A site built largely from β-strands and loops poses a mixed chemical problem. Greasy side chains that favor burial lie beside charged groups and backbone edges that need polar partners, and a binder has to satisfy both. Here the target is a lactococcin 972 family bacteriocin from an unclassified Frigoribacterium, and the binder is a helical protein of 85 residues. All structures and binding outcomes are computer predictions, not measurements.

Target sequence: MKKTMTTAASAAAALTLAGALLVPTSASAAEPTPAGVEHAVSGSALVPADRLGLLTTEIKEGGQWTYGVDNGLYSNYWHKHRSHGSSVINGNGQKNSSSDVRGGLWSHSRINKTIAGNTAYWRIR

Starting binder: NEKEKEEFQKLLTFFQKNIMAKEQGEDKPLPPSPETKALMKKFLSKKKLAEYLSLMKSKKSLSTQEFVILFSEKMIEVIKEFQAR

The predicted pose of the binder on its target:
């Protein structure tokens, strides 16, 4: 059976085995956040899906964080001075993250809500 | 206590919607419902209510960034006043 190239498949399987061992452990440790990236101050909250139209606003690190469910899952964050952002993840693992915005602007993030597992995030760069 | 926290959050939600409307190009103040008016009287001091009304009168003449900064700063003051109760 000529073109079966099944032999190539065997070689690929061998490579997979060798690759799986070597680097993953080292690569996990060796793939840190790039040097010079500032550690963000951040926080999160679970968002109950049954409180429609009622957003929660809290003070976080001198900024204000508004999050909750309405016709979607929202996380909005405002800080007067620091670059900042916000993110949402729903119970299906779908994610939306704002870009970082400069101080004085609101960051907005929004995604469809799910029955459970809705989470909102805020961050300061 | 929990009921008051929920009512206060309803007021803050209205304020957030006013900000978002300005960000989307709406220069007219959002009209508060009778419930929202009652919440403003309940939770805002006379001074903060006057400042809110003055800011709403200026909404059309302020840029989005100016309005958002001014309103967001006042919201933080109102939140801190509530938390100090």
């Amino acid at each position: 059976m000529k073109k079966t190239m099944t032999t190539a498949a065997s070689a690929a399987a061998a490579l997979t085995l060798a690759g799986a061992l070597l680097v993953p452990t080292s690569a996990s440790a060796a793939e840190p956040t790039p040097a010079g990236v500032e550690h963000a101050v951040s926080g999160s909250a679970l968002v109950p899906a049954d409180r429609l139209g009622l957003l929660t606003t809290e003070i976080k690190e001198g900024g204000q964080w508004t999050y909750g469910v309405d016709n979607g899952l929202y996380s909005n964050y405002w800080h007067k001075h620091r670059s900042h952002g916000s993110s949402v993840i729903n119970g299906n693992g779908q994610k939306n993250s704002s870009s970082d915005v400069r101080g004085g602007l609101w960051s907005h993030s929004r995604i469809n809500k799910t029955i459970a597992g809705n989470t909102a995030y805020w961050r300061i760069r | 206590n929990e009921k008051e926290k929920e009512e206060f959050q309803k007021l803050l939600t209205f304020f957030q919607k006013n900000i978002m409307a300005k960000e989307q190009g709406e220069d007219k103040p959002l009209p508060p419902s009778p419930e929202t008016k009652a919440l403003m009287k309940k939770f805002l001091s006379k001074k903060k209510l006057a400042e809110y009304l003055s800011l709403m009168k200026s909404k059309k003449s302020l840029s989005t960034q100016e309005f958002v900064i001014l309103f967001s700063e006042k919201m933080i003051e109102v939140i801190k006043e509530f938390q100090a109760r």

The binder's first helix lies along target residues Leu54 to Thr57, Thr66, Trp106 and His108. Its fourth helix meets the target's Ile59, Gln64, Trp78, Lys80, Gly104 and Trp106. Every mutation is in the binder, and each variant is made from and compared with the current lead, initially the starting design.

Problem: A variant has methionine in place of Gln16 and alanine in place of Glu73. Gln16 hydrogen-bonds to target Thr66 and rests against Trp106; Glu73 forms a salt bridge with target Lys80. What is the predicted effect on binding?

Solution: None, or nearly none, so neither mutation is kept. Met16 lies against target Thr66, Asn76 and Trp106, while Ala73 only grazes Trp78. Added packing may offset the lost polar bonds, or both changes may matter little.

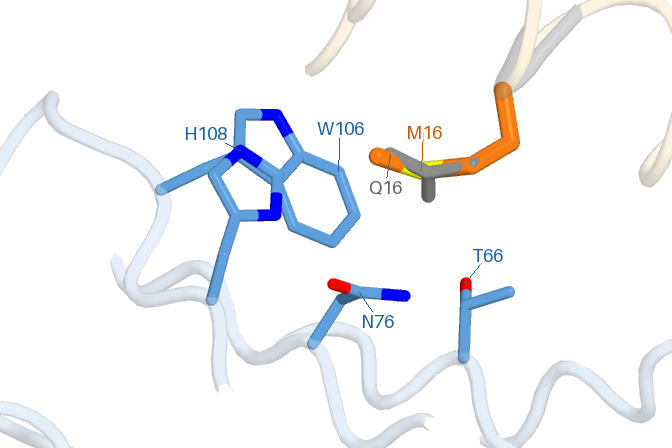
Methionine in place of Gln16 near target Thr66, Asn76, Trp106 and His108, with the old side chain gray, the new one orange and target residues blue. Here and below, any dashes link polar atoms that lie close in one sampled model; the text counts only contacts that most of the models share.

Problem: Report the expected outcome of aspartate in place of Leu12 with arginine in place of Lys17. Leu12 rests on target Thr57, and Lys17 brushes target Asp70.

Solution: Binding is likely much impaired. Asp12 hydrogen-bonds to target Thr57 and Arg17 finds no stable partner, while binder Gln9 and Gln16 lose their hydrogen bonds to the target. A charge replacing leucine may unsettle the first helix, though the mutations are not tested apart.

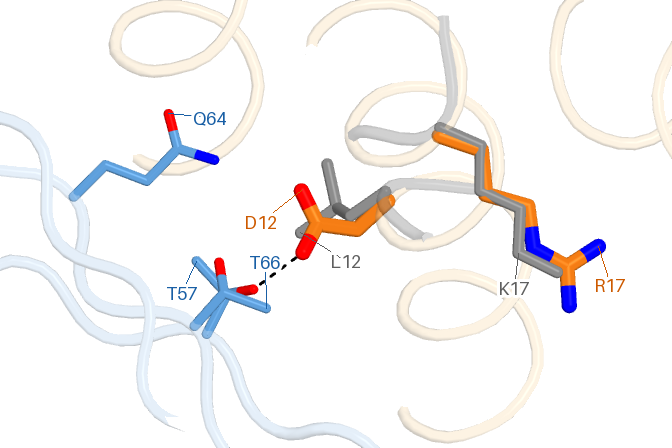
Aspartate in place of Leu12 and arginine in place of Lys17, with target Thr57, Gln64 and Thr66.

Problem: Binder Glu23 lies against target His108 and hydrogen-bonds to it. Suppose we put isoleucine in place of Glu23. What happens to binding?

Solution: Predicted binding falls sharply, and no reliable bound arrangement emerges. Isoleucine's side chain cannot form hydrogen bonds, so losing the link to the histidine is a plausible cause.

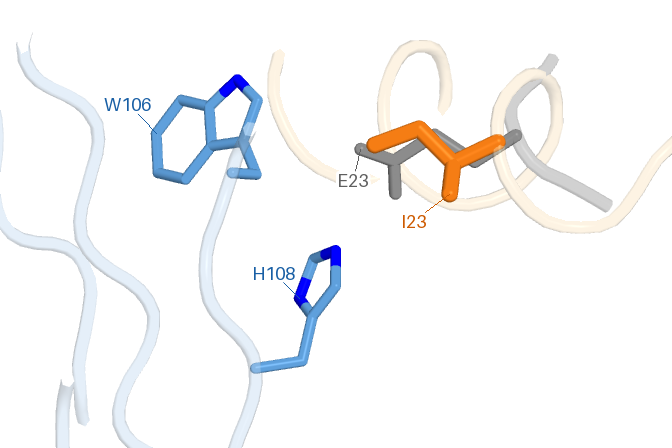
Isoleucine in place of Glu23, with target Trp106 and His108.

Problem: Explain what tryptophan in place of Glu23 and tyrosine in place of Glu73 do to binding. These glutamates pair with target His108 and Lys80, respectively.

Solution: They severely impair predicted binding, leaving the binder's placement uncertain. Bulky rings replace acids that suit their partners, but the cost cannot be divided between the two positions.

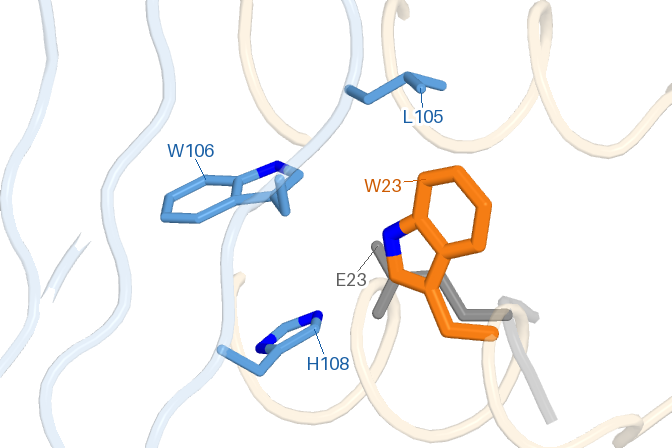
Tryptophan in place of Glu23, with target Leu105, Trp106 and His108.

Problem: A variant has proline in place of Gln9 and leucine in place of Glu73, the partner of target Lys80. Gln9 touches target Thr56 and hydrogen-bonds to the backbone of Thr57. Sum up the predicted effect.

Solution: Steep decline. Pro9 touches target Leu54 instead, which binder Lys10 no longer reaches. Leu73 meets target Trp78 and Lys80 without a salt bridge. Proline cannot supply the hydrogen bond and tends to distort helices, so it is a suspect, although leucine may contribute.

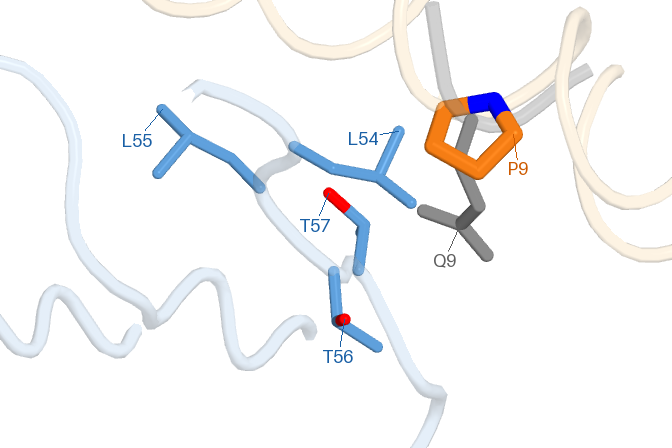
Proline in place of Gln9, with target Leu54, Leu55, Thr56 and Thr57.

Problem: Binder Ser72 sits against target Trp78, hydrogen-bonds to Trp106 and makes a backbone hydrogen bond with Gln64. Report the expected outcome of tyrosine in place of Ser72.

Solution: Binding is likely far weaker, and the complex cannot be modelled with confidence. Tyrosine retains a hydroxyl but carries it on a large ring, which probably does not fit beside the two tryptophans.

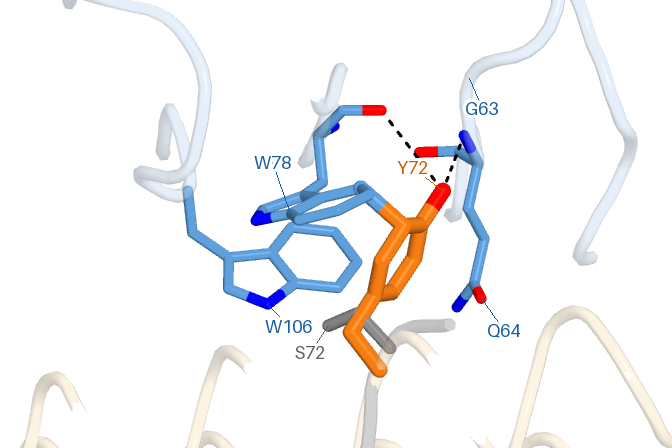
Tyrosine in place of Ser72, with target Gly63, Gln64, Trp78 and Trp106.

Problem: Glu6 forms a salt bridge with target Arg51 and touches Leu54, while Lys17 skims target Asp70. What happens with lysine in place of Glu6 and phenylalanine in place of Lys17?

Solution: Predicted binding decreases greatly. Neither new residue holds a lasting contact, though binder Ile79 and Lys80 pick up target Gln64 and Ile59, respectively. Reversing a charge beside arginine could be costly, as could an exposed phenyl ring.

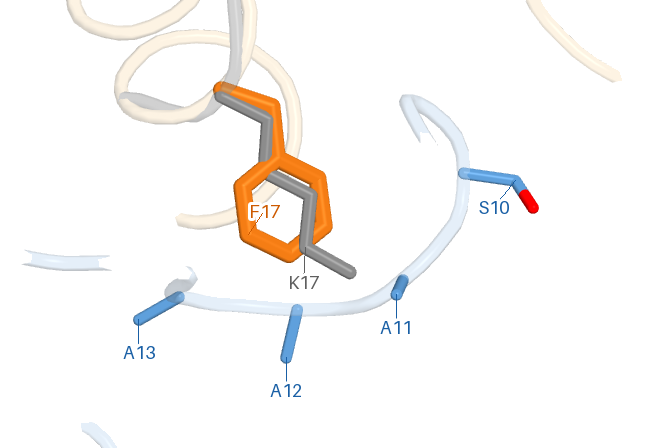
Phenylalanine in place of Lys17, with target Ser10, Ala11, Ala12 and Ala13.

Problem: Explain how tyrosine in place of Glu23, the hydrogen-bonding partner of target His108, affects binding.

Solution: It greatly weakens predicted binding, and no dependable complex results. Tyrosine can hydrogen-bond, so that ability alone seems insufficient. Glutamate's shape or charge probably matters too.

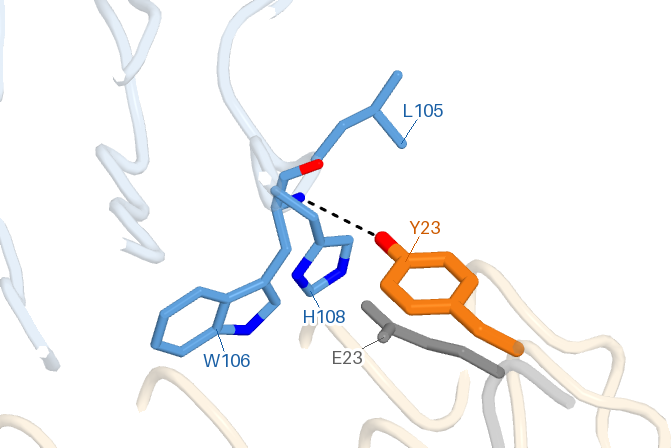
Tyrosine in place of Glu23, with target Leu105, Trp106 and His108.

Problem: A variant has methionine in place of Gln16 and leucine in place of Lys59. Gln16 contacts target Thr66 and Trp106; binder Lys59, in the third helix, has no regular target partner. Give the predicted effect.

Solution: Improvement. Both mutations enter the current lead. Met16 again adds target Asn76 to its neighbors, Leu59 stays off the interface, and binder Met75 loses touch with target Gln64. Broader packing at position 16, now with the Glu73 salt bridge intact, may explain the gain, but an indirect effect of Leu59 is possible.

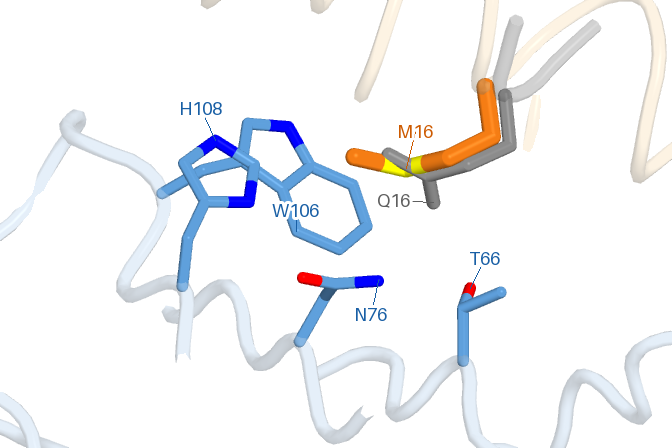
Methionine in place of Gln16, with target Thr66, Asn76, Trp106 and His108.

Problem: Binder Ile69 rests on Gly104 in a target loop. Report the expected outcome of histidine in place of Ile69.

Solution: Binding is likely impaired. His69 still touches Gly104 and binder Glu73 gains contact with target Trp78, but binder Gln65 loses a hydrogen bond to target Arg102. The rigid ring may disturb the fit along this loop.

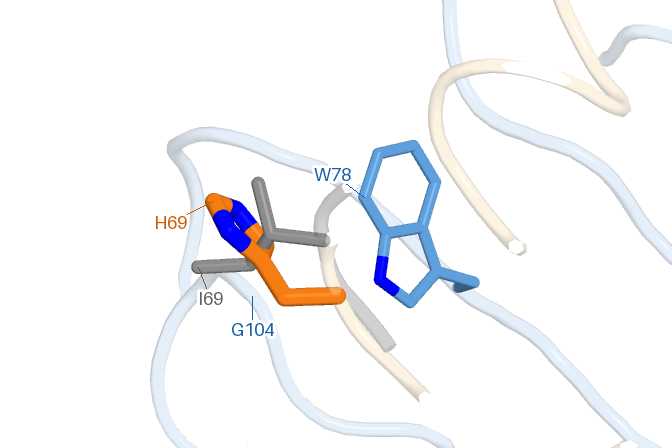
Histidine in place of Ile69, with target Trp78 and Gly104.

Problem: Suppose we introduce arginine in place of Lys10, which lightly touches target Leu54, and valine in place of Ile69, which covers target Gly104. What happens to binding?

Solution: Predicted binding stays about level, and the current lead stands. Arg10 still just brushes Leu54, while Val69 meets both Gly104 and target Trp78. Each mutation preserves its side chain's character, which probably explains the tolerance.

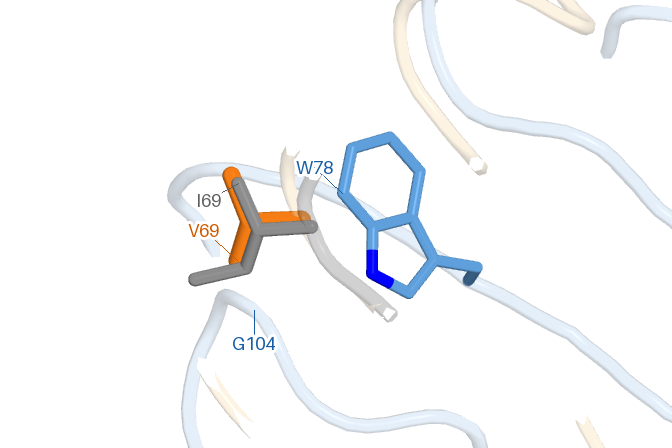
Valine in place of Ile69, with target Trp78 and Gly104.

Problem: Binder Met16 lies against target Thr66, Asn76 and Trp106. Explain what phenylalanine in place of Met16 does to binding.

Solution: It enhances predicted binding, and this variant becomes the current lead. Phe16 keeps those neighbors and also reaches target Leu55 and His108. A broad, flat ring apparently fills this partly aromatic patch more completely than a slender, flexible chain.

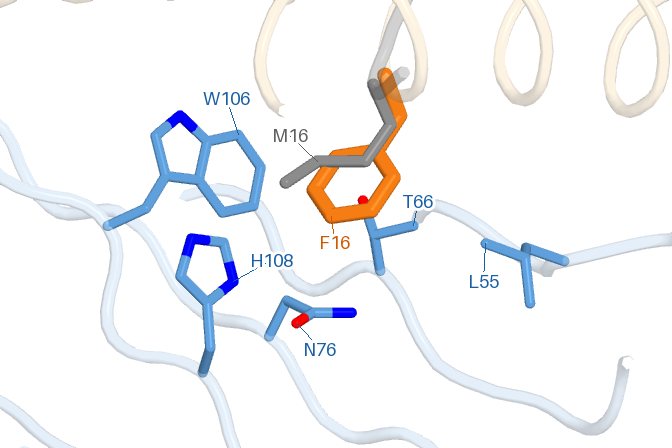
Phenylalanine in place of Met16, with target Leu55, Thr66, Asn76, Trp106 and His108.

Problem: A variant has alanine in place of Gln9 and tryptophan in place of Thr13. The original residues hydrogen-bond to the target backbone at Thr57 and Leu55, respectively. Briefly, what is the predicted effect?

Solution: Major decline. Ala9 only skims target Leu54 and Leu55, and Trp13 leans on Leu55; both hydrogen bonds are gone. Binder Lys10 also loses Leu54, and Phe16 loses Leu55. Together, the mutations probably loosen the helix from this stretch of backbone.

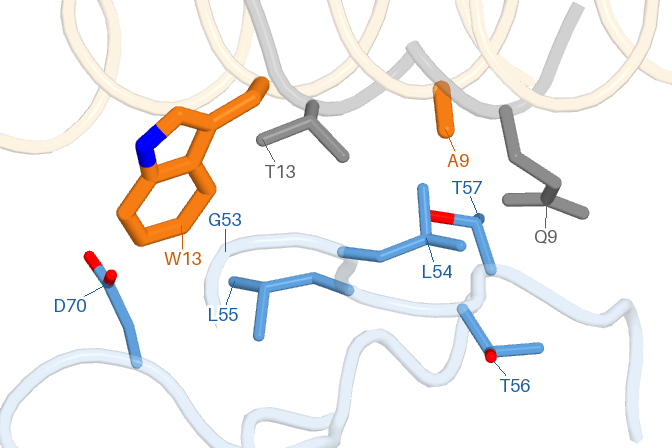
Alanine in place of Gln9 and tryptophan in place of Thr13, with target Gly53 to Thr57 and Asp70.

Problem: Report the expected outcome of arginine in place of Glu23 with glutamate in place of Ile69. The original residues contact target His108 and Gly104, respectively.

Solution: Binding is likely weaker. Arg23 merely grazes target Trp106, and neither it nor binder Phe16 holds His108. Glu69 remains on Gly104. The lost histidine contacts are a possible cause, though this pair alone cannot establish that.

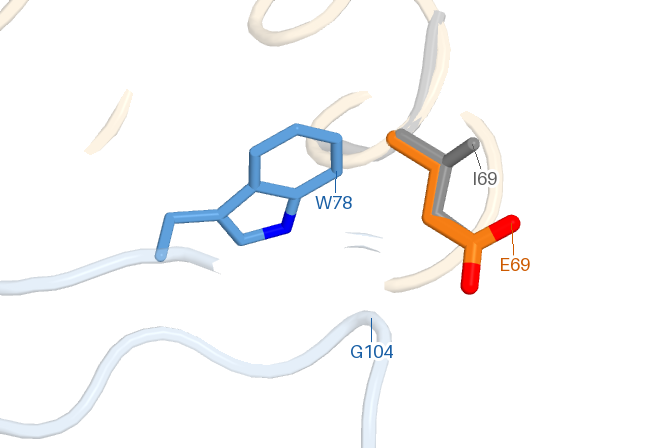
Glutamate in place of Ile69, with target Trp78 and Gly104.

Problem: What happens to binding if the only mutation is glutamate in place of Ile69, the neighbor of target Gly104?

Solution: Predicted binding holds roughly steady, so Ile69 is retained. Glu69 touches Gly104, and binder Glu73 gains target Trp78. Position 69 evidently need not be hydrophobic, which points to Arg23 as the liability in the preceding variant.

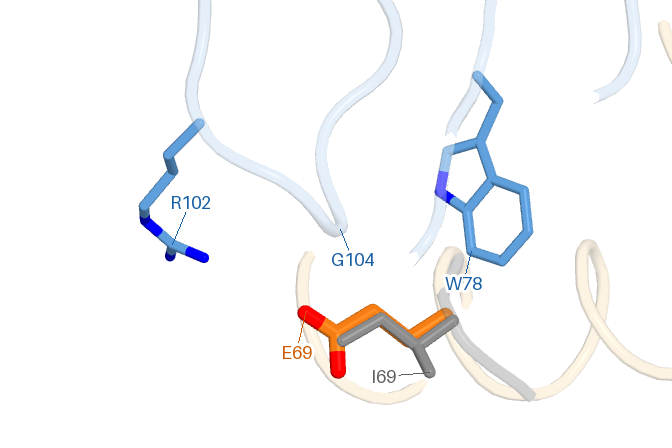
Glutamate in place of Ile69, with target Trp78, Arg102 and Gly104.

Problem: Explain the effect of aspartate in place of Glu23, which both touches and hydrogen-bonds to target His108.

Solution: It strongly impairs predicted binding. Asp23 keeps the hydrogen bond but not the packing. Binder Phe16 loses His108, and binder Ser72 loses its backbone bond with target Gln64. The shorter acid may reach the histidine only by shifting the binder, suggesting that length matters as well as chemistry.

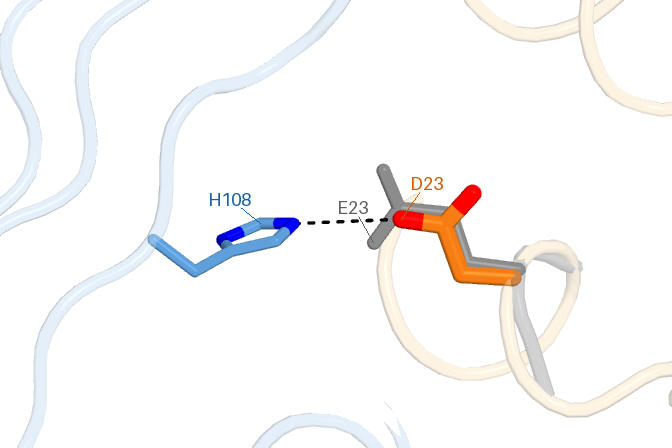
Aspartate in place of Glu23, with target His108.

Problem: A variant has lysine in place of Leu12 and asparagine in place of Phe16. Leu12 covers target Thr57, and Phe16 spans the patch from target Leu55 to His108. Sum up the predicted effect.

Solution: Severe decline, with no trustworthy placement of the binder. Stripping hydrophobic surface from successive helical turns is a likely reason, although neither mutation can be blamed individually.

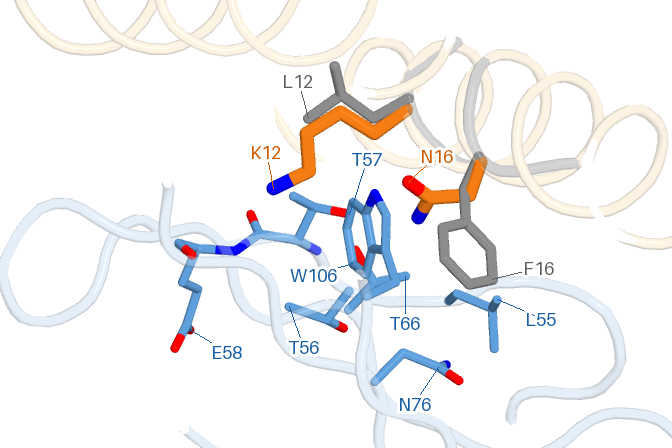
Lysine in place of Leu12 and asparagine in place of Phe16, with target Leu55 to Glu58, Thr66, Asn76 and Trp106.

Problem: Binder Ile79 sits against target Ile59. Report the expected outcome of leucine in place of Ile79.

Solution: Binding is likely much weaker, and the modelled complex is unreliable. The side chains are isomers, so branching may matter, but the contacts do not explain so large an effect.

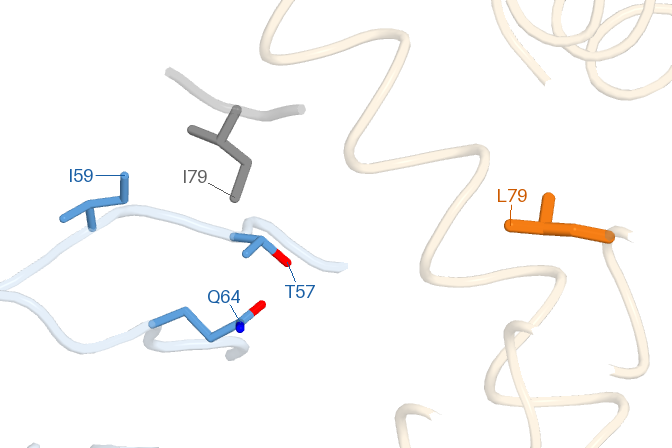
Leucine in place of Ile79, with target Thr57, Ile59 and Gln64.

The best design overall carries phenylalanine in place of Gln16 and leucine in place of Lys59. It is predicted to bind far better than the starting design, with a confidently modelled interface.

Final binder: NEKEKEEFQKLLTFFFKNIMAKEQGEDKPLPPSPETKALMKKFLSKKKLAEYLSLMKSLKSLSTQEFVILFSEKMIEVIKEFQAR

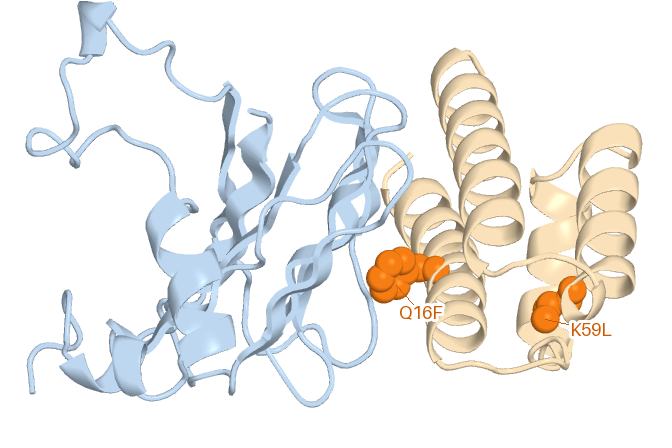
The final complex, with the target pale blue, the binder pale orange and the side chains changed from the start as orange spheres.

For this target, the predictions favor hydrophobic packing framed by precisely placed polar groups. On the binder's first helix, they favor phenylalanine at position 16, against target Leu55, Thr66, Asn76, Trp106 and His108, and glutamate at 23, facing His108. Leu12 and the backbone-binding Gln9 and Thr13 also appear worth keeping, though they were changed only in paired mutations.

On the fourth helix, the predictions favor a small polar serine at 72 beside the target's tryptophans, and isoleucine at 79 against target Ile59. Binder Glu73 complements target Lys80 but is not shown to be essential. Position 69 accepts isoleucine, glutamate or, in a paired test, valine, while histidine fares worse. The predictions argue against shortening or replacing Glu23, crowding position 72, and assuming that leucine can stand in for isoleucine. Less directly, they disfavor proline at 9, a charge at 12 and charge reversal at 6.